# Side-chain choices for a minibinder against a MOSC domain-containing protein

This site on a MOSC domain-containing protein mixes arginines with aromatic rings, aliphatic side chains and exposed backbone. A binder has to cover nonpolar surface while leaving partners for the polar groups it shields from water.

The target sequence, possibly one domain of the protein: MEIEIVHLVVSPRHRYDGRPSDGATATTVDETPASVRVRAGKGLVGDRYFGTRFTYASVTLIAAEKIEQLEAELVGDGLFPAAPRASFDPVLARRNVVTRGLDVDALARHEFTLDAGHGPVRFRSLTPANPCAWMNEVFAPGAHRALRGHGGIRCEPLDDGRLDVGPARVTDVRALDPDELGRRVRSATAGH

The starting binder, a helical design of 63 residues: SEREAAKKEYQAIIKALLKEKQEAEDDGDTDTANDIDDLIETLVVWFRKTGYDDIIEEFGLDY

Predicted complex (target, then binder):
């Protein structure tokens, strides 16, 4: 399956810490690199989740189409694109890999291979990445509820490699069977 | 029995996750609370597949 990585988002710190009413942490650092290194069992080099005990959550993916759908749903008559809407930039969802042409949410509880210019990198997703309450502040009132089930996935990388913005290929998609899913999700809970 | 021992294990996992989620929420650590919530959702999917619906009901796990 041929797809596109349209953004990589890598941040050494949390932007949405504290209460949403306090606002996001301001930044002048460009957190949208064109390329990022991947380390098996650790995540994306330079990202706040890299090397944490939450390995199952170390890399997140979202489909840009889901943010476009969110905008259409919340802005009312969204039958036609209006002027640029910076408030609905998919980068603001703070997922690491923003894609086009991939049904990202369908990859929850699957393994898959992603080749984004530097050879294949295997990923395992145990969970979706459901939206948090910050989505209402970031996008619009109602975004948290509207993005439920459309917030992307959490993954653990199983290979070292590199991802680039641009053309990519997804291959070898495999659902985790119940025995494997049970073993892996219980193992993930031991990290907590 | 093995089934009773497994059920007790799963109940203990859910209790521990709910406690840690509450602690993260109390600390304002929204990211950790959300990470735990997503893990609980996968556990619920797995409980439905493996016949532990009674655990879902016991803890009010609405996923």

All structures and outcomes here are computed, so experiments might show different effects on binding. Each step alters the reference, meaning the best design so far, and a change is carried forward only if it brings a predicted gain.

## 1. I36M

Binder Ile36, in helix 2, rests against target His192. What happens with a longer, more flexible methionine?

The result is a large predicted loss. Met36 lies against target Phe54 instead, and binder Leu17 also loses touch with His192. These shifts do not clearly explain so large an effect.

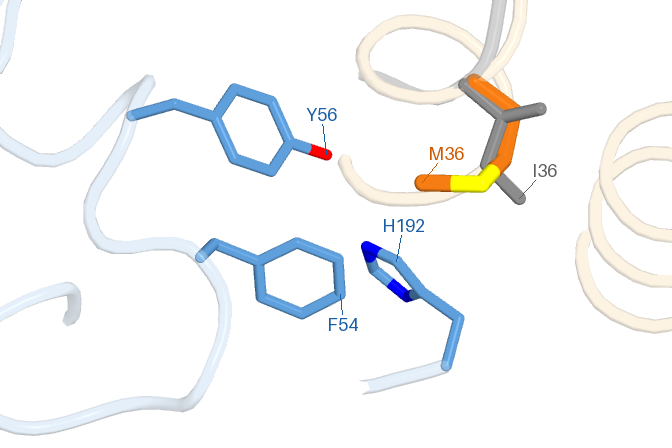
I36M, with the old side chain in gray, the new one in orange, and target Phe54, Tyr56 and His192 in blue. Throughout, dashed lines are the polar contacts of just the one model drawn; the text counts only contacts that most of the models share.

## 2. D31E

Binder Asp31, in helix 2, hydrogen-bonds to target His14 and forms a salt bridge with Arg48. Does lengthening the acid matter?

Predicted binding stays about level. Glu31 keeps both interactions and touches target Tyr16, suggesting there is room for the extra methylene.

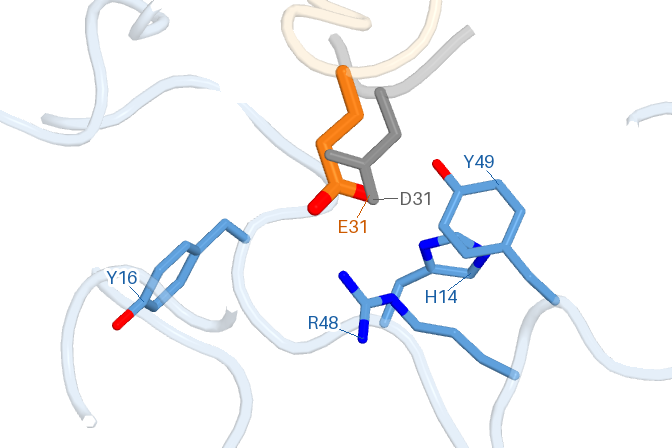
D31E beside target His14, Tyr16, Arg48 and Tyr49.

## 3. I36V

What if binder Ile36, next to target His192, shrinks to valine?

The prediction hardly moves. Val36 only grazes target Tyr56 and His192, so close packing from this position appears dispensable.

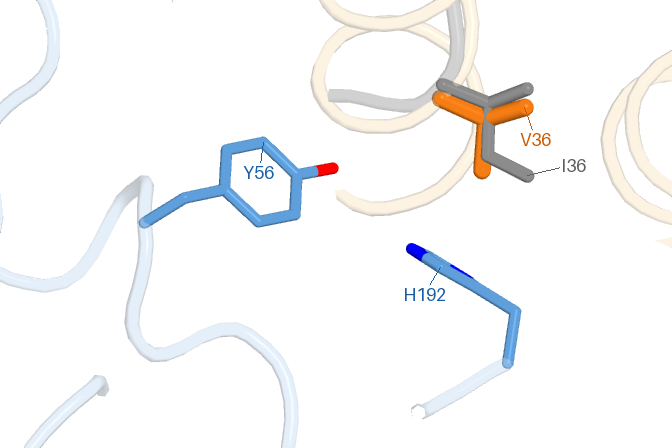
I36V with target Tyr56 and His192.

## 4. D38H

In helix 2, binder Asp38 pairs with target Arg154, touches Ala129 and hydrogen-bonds to the backbone and side chain of Asn130. How does histidine fare?

It brings a large predicted loss. His38 contacts target Thr127, Ala129, Asn130 and Arg154 and keeps the backbone bond, but the salt bridge and the side-chain bond are gone. Added packing probably cannot replace a carboxylate beside arginine.

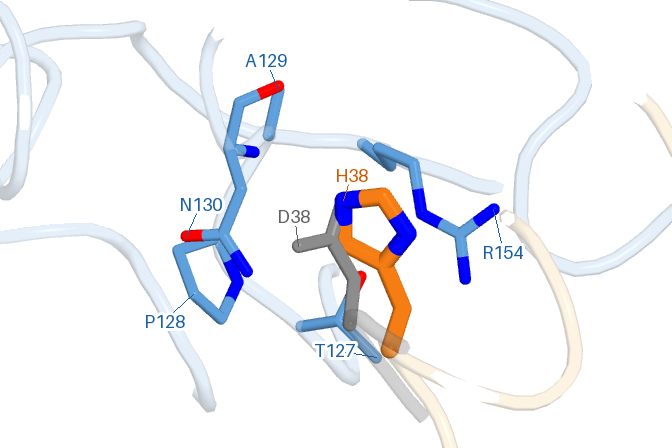
D38H among target Thr127, Ala129, Asn130 and Arg154.

## 5. E20Y

From helix 1, binder Glu20 forms a salt bridge with target Arg53 and a hydrogen bond with His192. What does tyrosine do here?

A large predicted loss follows. Tyr20 leans on His192 but makes neither polar interaction, and other contacts lapse, including the bond from binder Asp35 to target Tyr49. The cost may reflect these effects together.

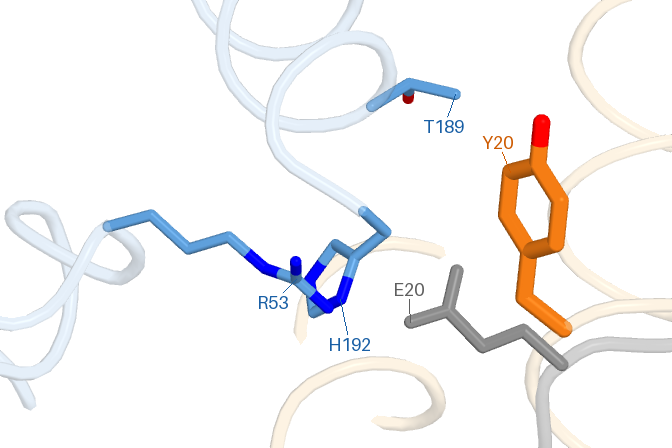
E20Y near target Arg53, Thr189 and His192.

## 6. L43Y

Binder Leu43, in helix 2, touches Val185 on a target helix. How does tyrosine compare?

It gives a predicted gain, and L43Y joins the reference. Tyr43 still sits against Val185 and hydrogen-bonds to its backbone and to target Thr189. Elsewhere, contacts form with target Phe54 and Pro178, while binder Tyr10 and Ile13 lose theirs. The ring may cover this helix better, though this step cannot separate its contribution from the hydroxyl's.

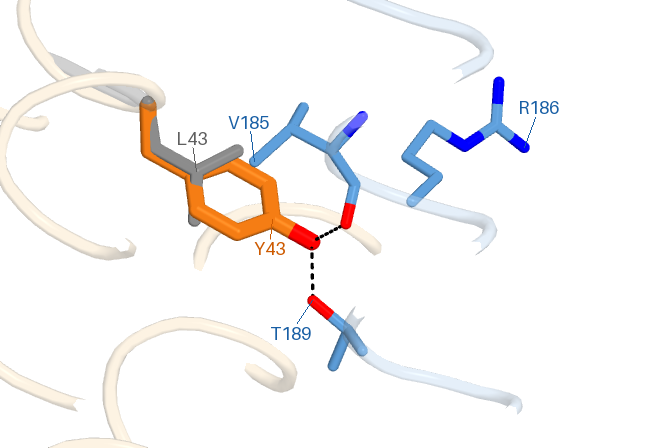
L43Y with target Val185, Arg186 and Thr189.

## 7. L39N

Binder Leu39, in helix 2, nestles against target Tyr56 and Val185. What comes of asparagine, similar in shape but polar?

The predicted loss is large. The variant cannot be placed reliably on the target, so its contacts are unknown. An amide here would probably shed water without finding good replacement partners.

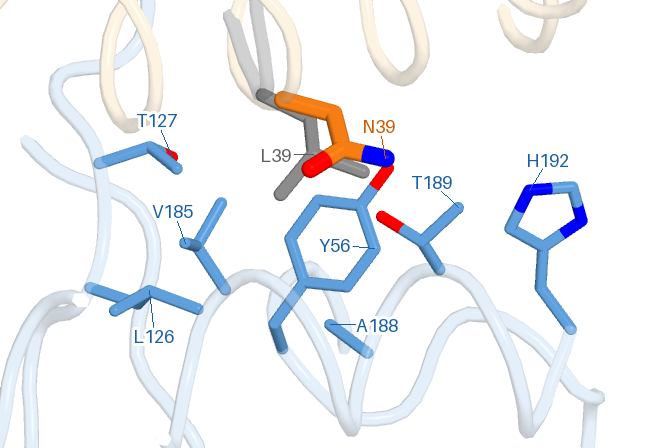
L39N, laid onto the earlier design's pose, with target Tyr56, Leu126, Thr127 and Val185.

## 8. L39Y

What if binder Leu39 becomes tyrosine, offering a ring to target Tyr56 and Val185?

This too produces a large predicted loss, with no dependable bound arrangement. The ring may be too bulky, or its hydroxyl too polar, for the space leucine fills.

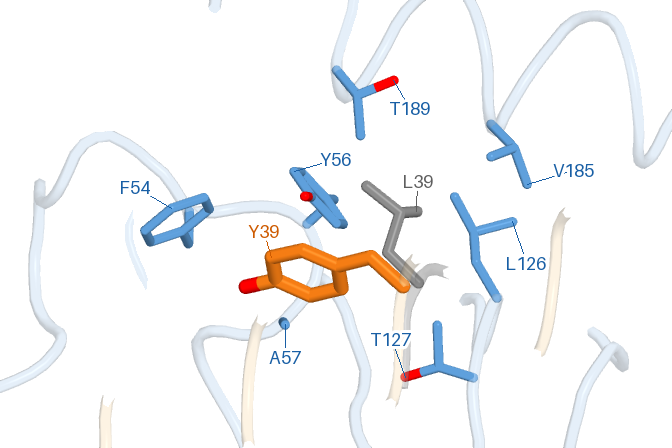
L39Y among target Phe54, Tyr56, Thr127 and Val185.

## 9. V45I

Binder Val45, in helix 2, lies against target Arg109. Does isoleucine's extra carbon make a difference?

There is no clear predicted gain or loss. Ile45 meets the same arginine, which loses its polar links to binder Glu41 and Thr42 but now packs against Thr42. Arg109 seems to accept more than one arrangement.

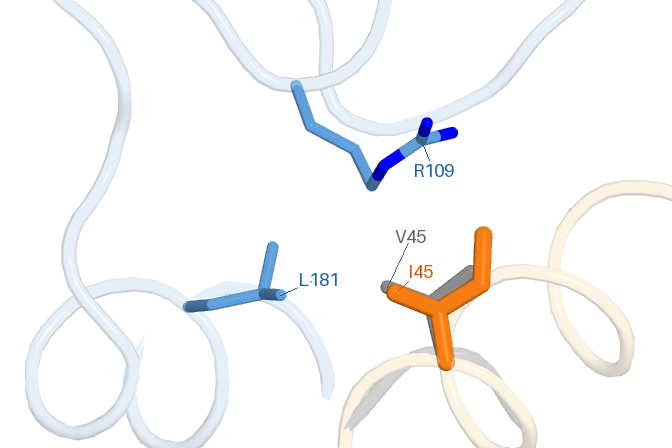
V45I beside target Arg109 and Leu181.

## 10. Y43F

Binder Tyr43 hydrogen-bonds to target Thr189 and the backbone of Val185. What happens without its hydroxyl?

Predicted binding is essentially unchanged, and tyrosine stays. Phe43 contacts target Val185, Arg186 and Thr189 without those bonds. The gain in step 6 therefore probably owes more to the aromatic ring than to hydrogen bonding.

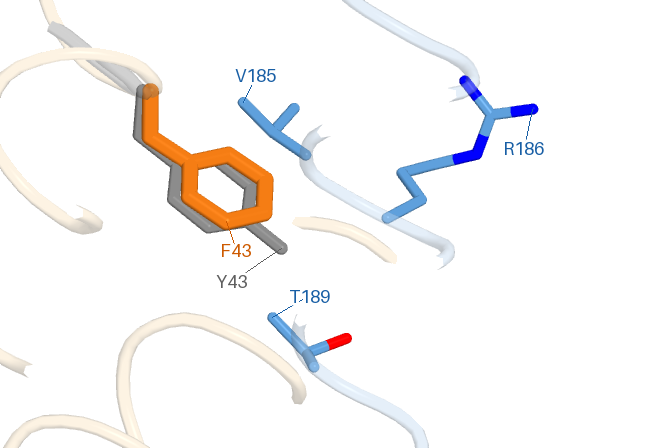
Y43F with target Val185, Arg186 and Thr189.

## 11. I36Y

In the current reference, binder Ile36 just brushes target Tyr56. How does a much larger tyrosine fare?

The predicted effect is neutral. Tyr36 reaches target Phe54 and hydrogen-bonds to Arg53, which gives up its salt bridge with binder Glu20. One interaction may offset the other. Bulk alone seems a poor explanation for methionine's result, although the reference has changed since then.

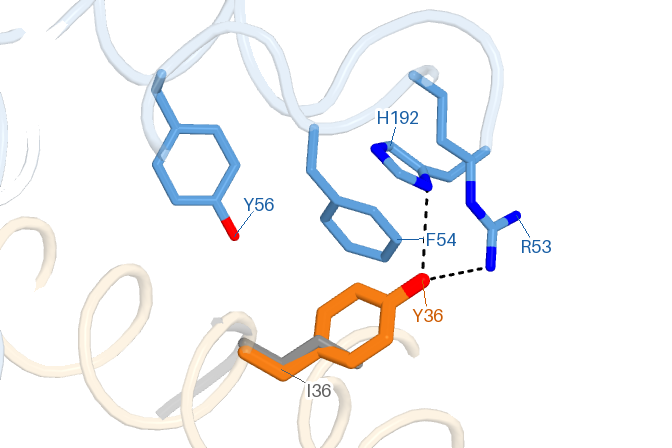
I36Y near target Arg53, Phe54, Tyr56 and His192.

## 12. D38L

Binder Asp38 now touches target Thr127 while still bonding to Asn130 and Arg154. What follows from a nonpolar leucine?

A large loss is predicted, and the binder's placement becomes too uncertain to assign contacts. Leucine's side chain offers neither charge nor hydrogen bonds. Together with histidine's result, this suggests that the spot calls for an acid.

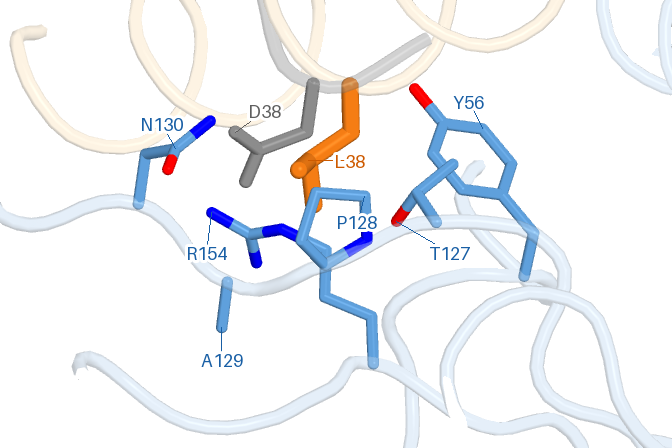
D38L, laid onto the earlier design's pose, with target Thr127, Asn130 and Arg154.

## 13. V45F

What does an aromatic ring do in place of binder Val45, against target Arg109?

It leaves predicted binding much as it was. Phe45 keeps that contact and extends to target Leu181. The position may lie at the rim, where added contact buries little surface.

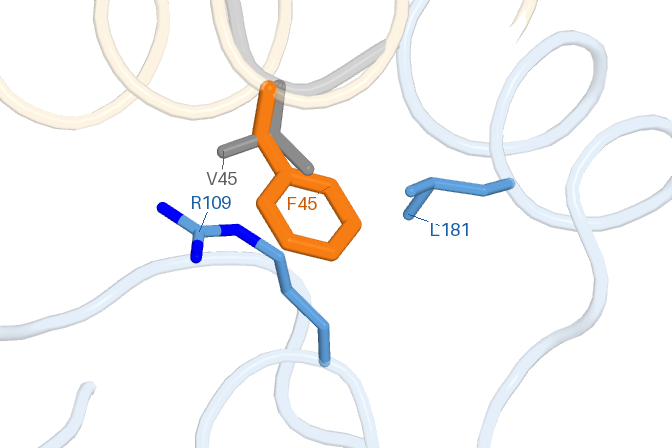
V45F beside target Arg109 and Leu181.

## 14. D31V

Binder Asp31 holds a salt bridge with target Arg48. What happens when valine removes the charge?

Neither gain nor loss stands out in the prediction. Val31 touches target His14 and Asp17, while binder Thr30 and Asn34 pick up hydrogen bonds to target Trp134 and the Asn130 backbone, respectively. Either the salt bridge is worth little or the new contacts compensate.

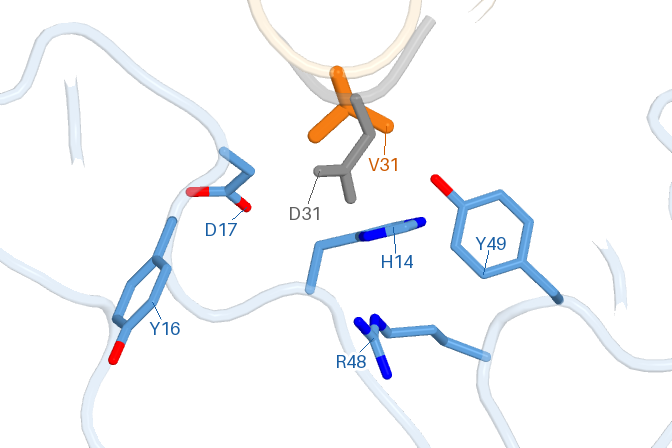
D31V with target His14, Asp17 and Arg48.

## 15. V45Y

Binder Val45 offers only hydrocarbon to target Arg109. Does tyrosine, with a ring and a hydroxyl, shift the balance?

The prediction holds steady. Like phenylalanine, Tyr45 rests on target Arg109 and Leu181, and its hydroxyl finds no target partner. The position appears tolerant of size.

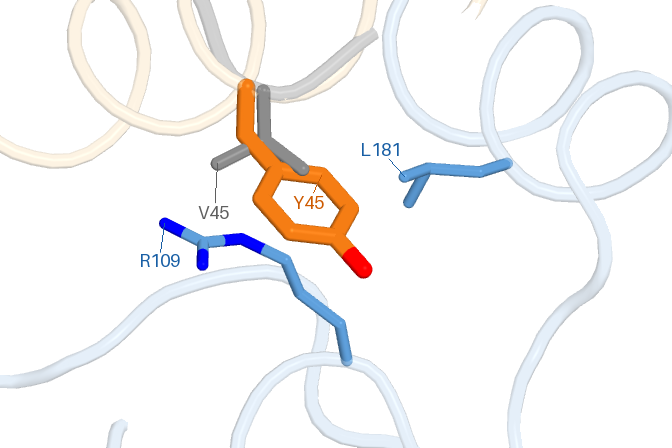
V45Y beside target Arg109 and Leu181.

## 16. D35I

Binder Asp35, in helix 2, pairs with target Arg154, hydrogen-bonds to Tyr49, touches Phe54 and bonds through its own backbone to Tyr56. How does isoleucine compare?

The change yields a predicted gain, and D35I enters the reference. Ile35 packs among target Phe54, Tyr56, Ala57 and Arg154. Binder Asp31 leaves target Arg48 and takes over the bond to Tyr49. This largely nonpolar patch probably suits a hydrocarbon better than a charge, especially as binder Asp38 still partners Arg154.

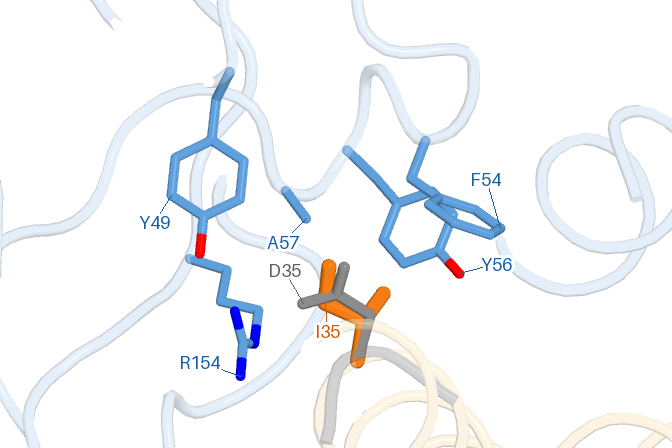
D35I among target Tyr49, Phe54, Tyr56, Ala57 and Arg154.

## 17. A6R

Binder Ala6, in helix 1, has no lasting contact with the target. What does a long, charged arginine do?

Predicted binding remains about the same. Arg6 finds no steady partner either, presumably because it sits too far from the interface.

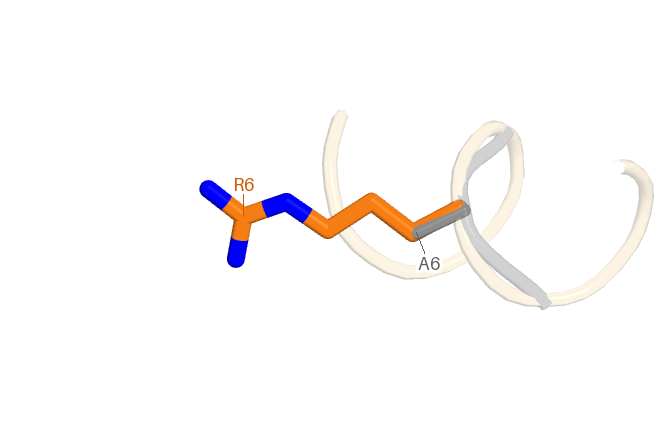
A6R, with no target residue close enough to be drawn.

## 18. K49R

Binder Lys49, in helix 2, leans on target Pro178. Does it matter if arginine carries the positive charge instead?

No appreciable gain or loss is predicted. Arg49 keeps the proline contact, which either long side chain can probably supply. Binder Asp37 loses its salt bridge with target Arg148 at no evident cost.

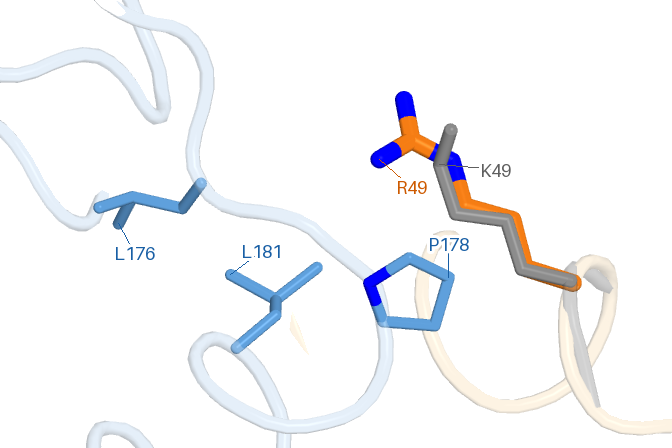
K49R near target Leu176, Pro178 and Leu181.

## What this target wants from a binder

The best design carries L43Y+D35I and shows a large predicted gain over the start.

Its sequence: SEREAAKKEYQAIIKALLKEKQEAEDDGDTDTANIIDDLIETYVVWFRKTGYDDIIEEFGLDY

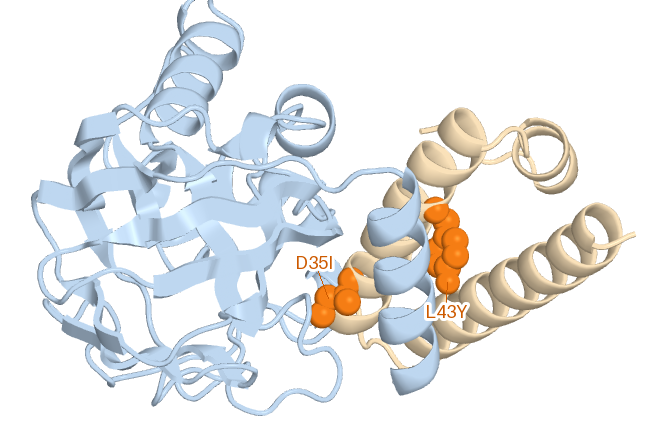
The whole final complex, with the target in pale blue, the binder in pale orange and the side chains of L43Y+D35I as orange spheres.

The predictions favor an interface carried mainly by binder helix 2. They prefer nonpolar isoleucine at position 35, against target Phe54, Tyr56 and Ala57, and aspartate at 38, facing target Asn130 and Arg154. They also favor leucine at 39, against target Tyr56 and Val185, and tyrosine or phenylalanine at 43, over target Val185 and Thr189. From helix 1, glutamate at 20 is preferred to tyrosine. Binder Thr42 and Trp46 make broad modelled contacts too, but no step tests them.

Binder positions 6, 31, 45 and 49 tolerate the changes tried without predicted benefit, and 36 accepts valine or tyrosine. The predictions argue against histidine or leucine at 38, asparagine or tyrosine at 39, tyrosine at 20 and methionine at 36. They also favor judging each salt bridge by its surroundings: binder Asp35 and Asp38 both start out paired with target Arg154, yet a nonpolar replacement brings a predicted gain at the first and a large predicted loss at the second.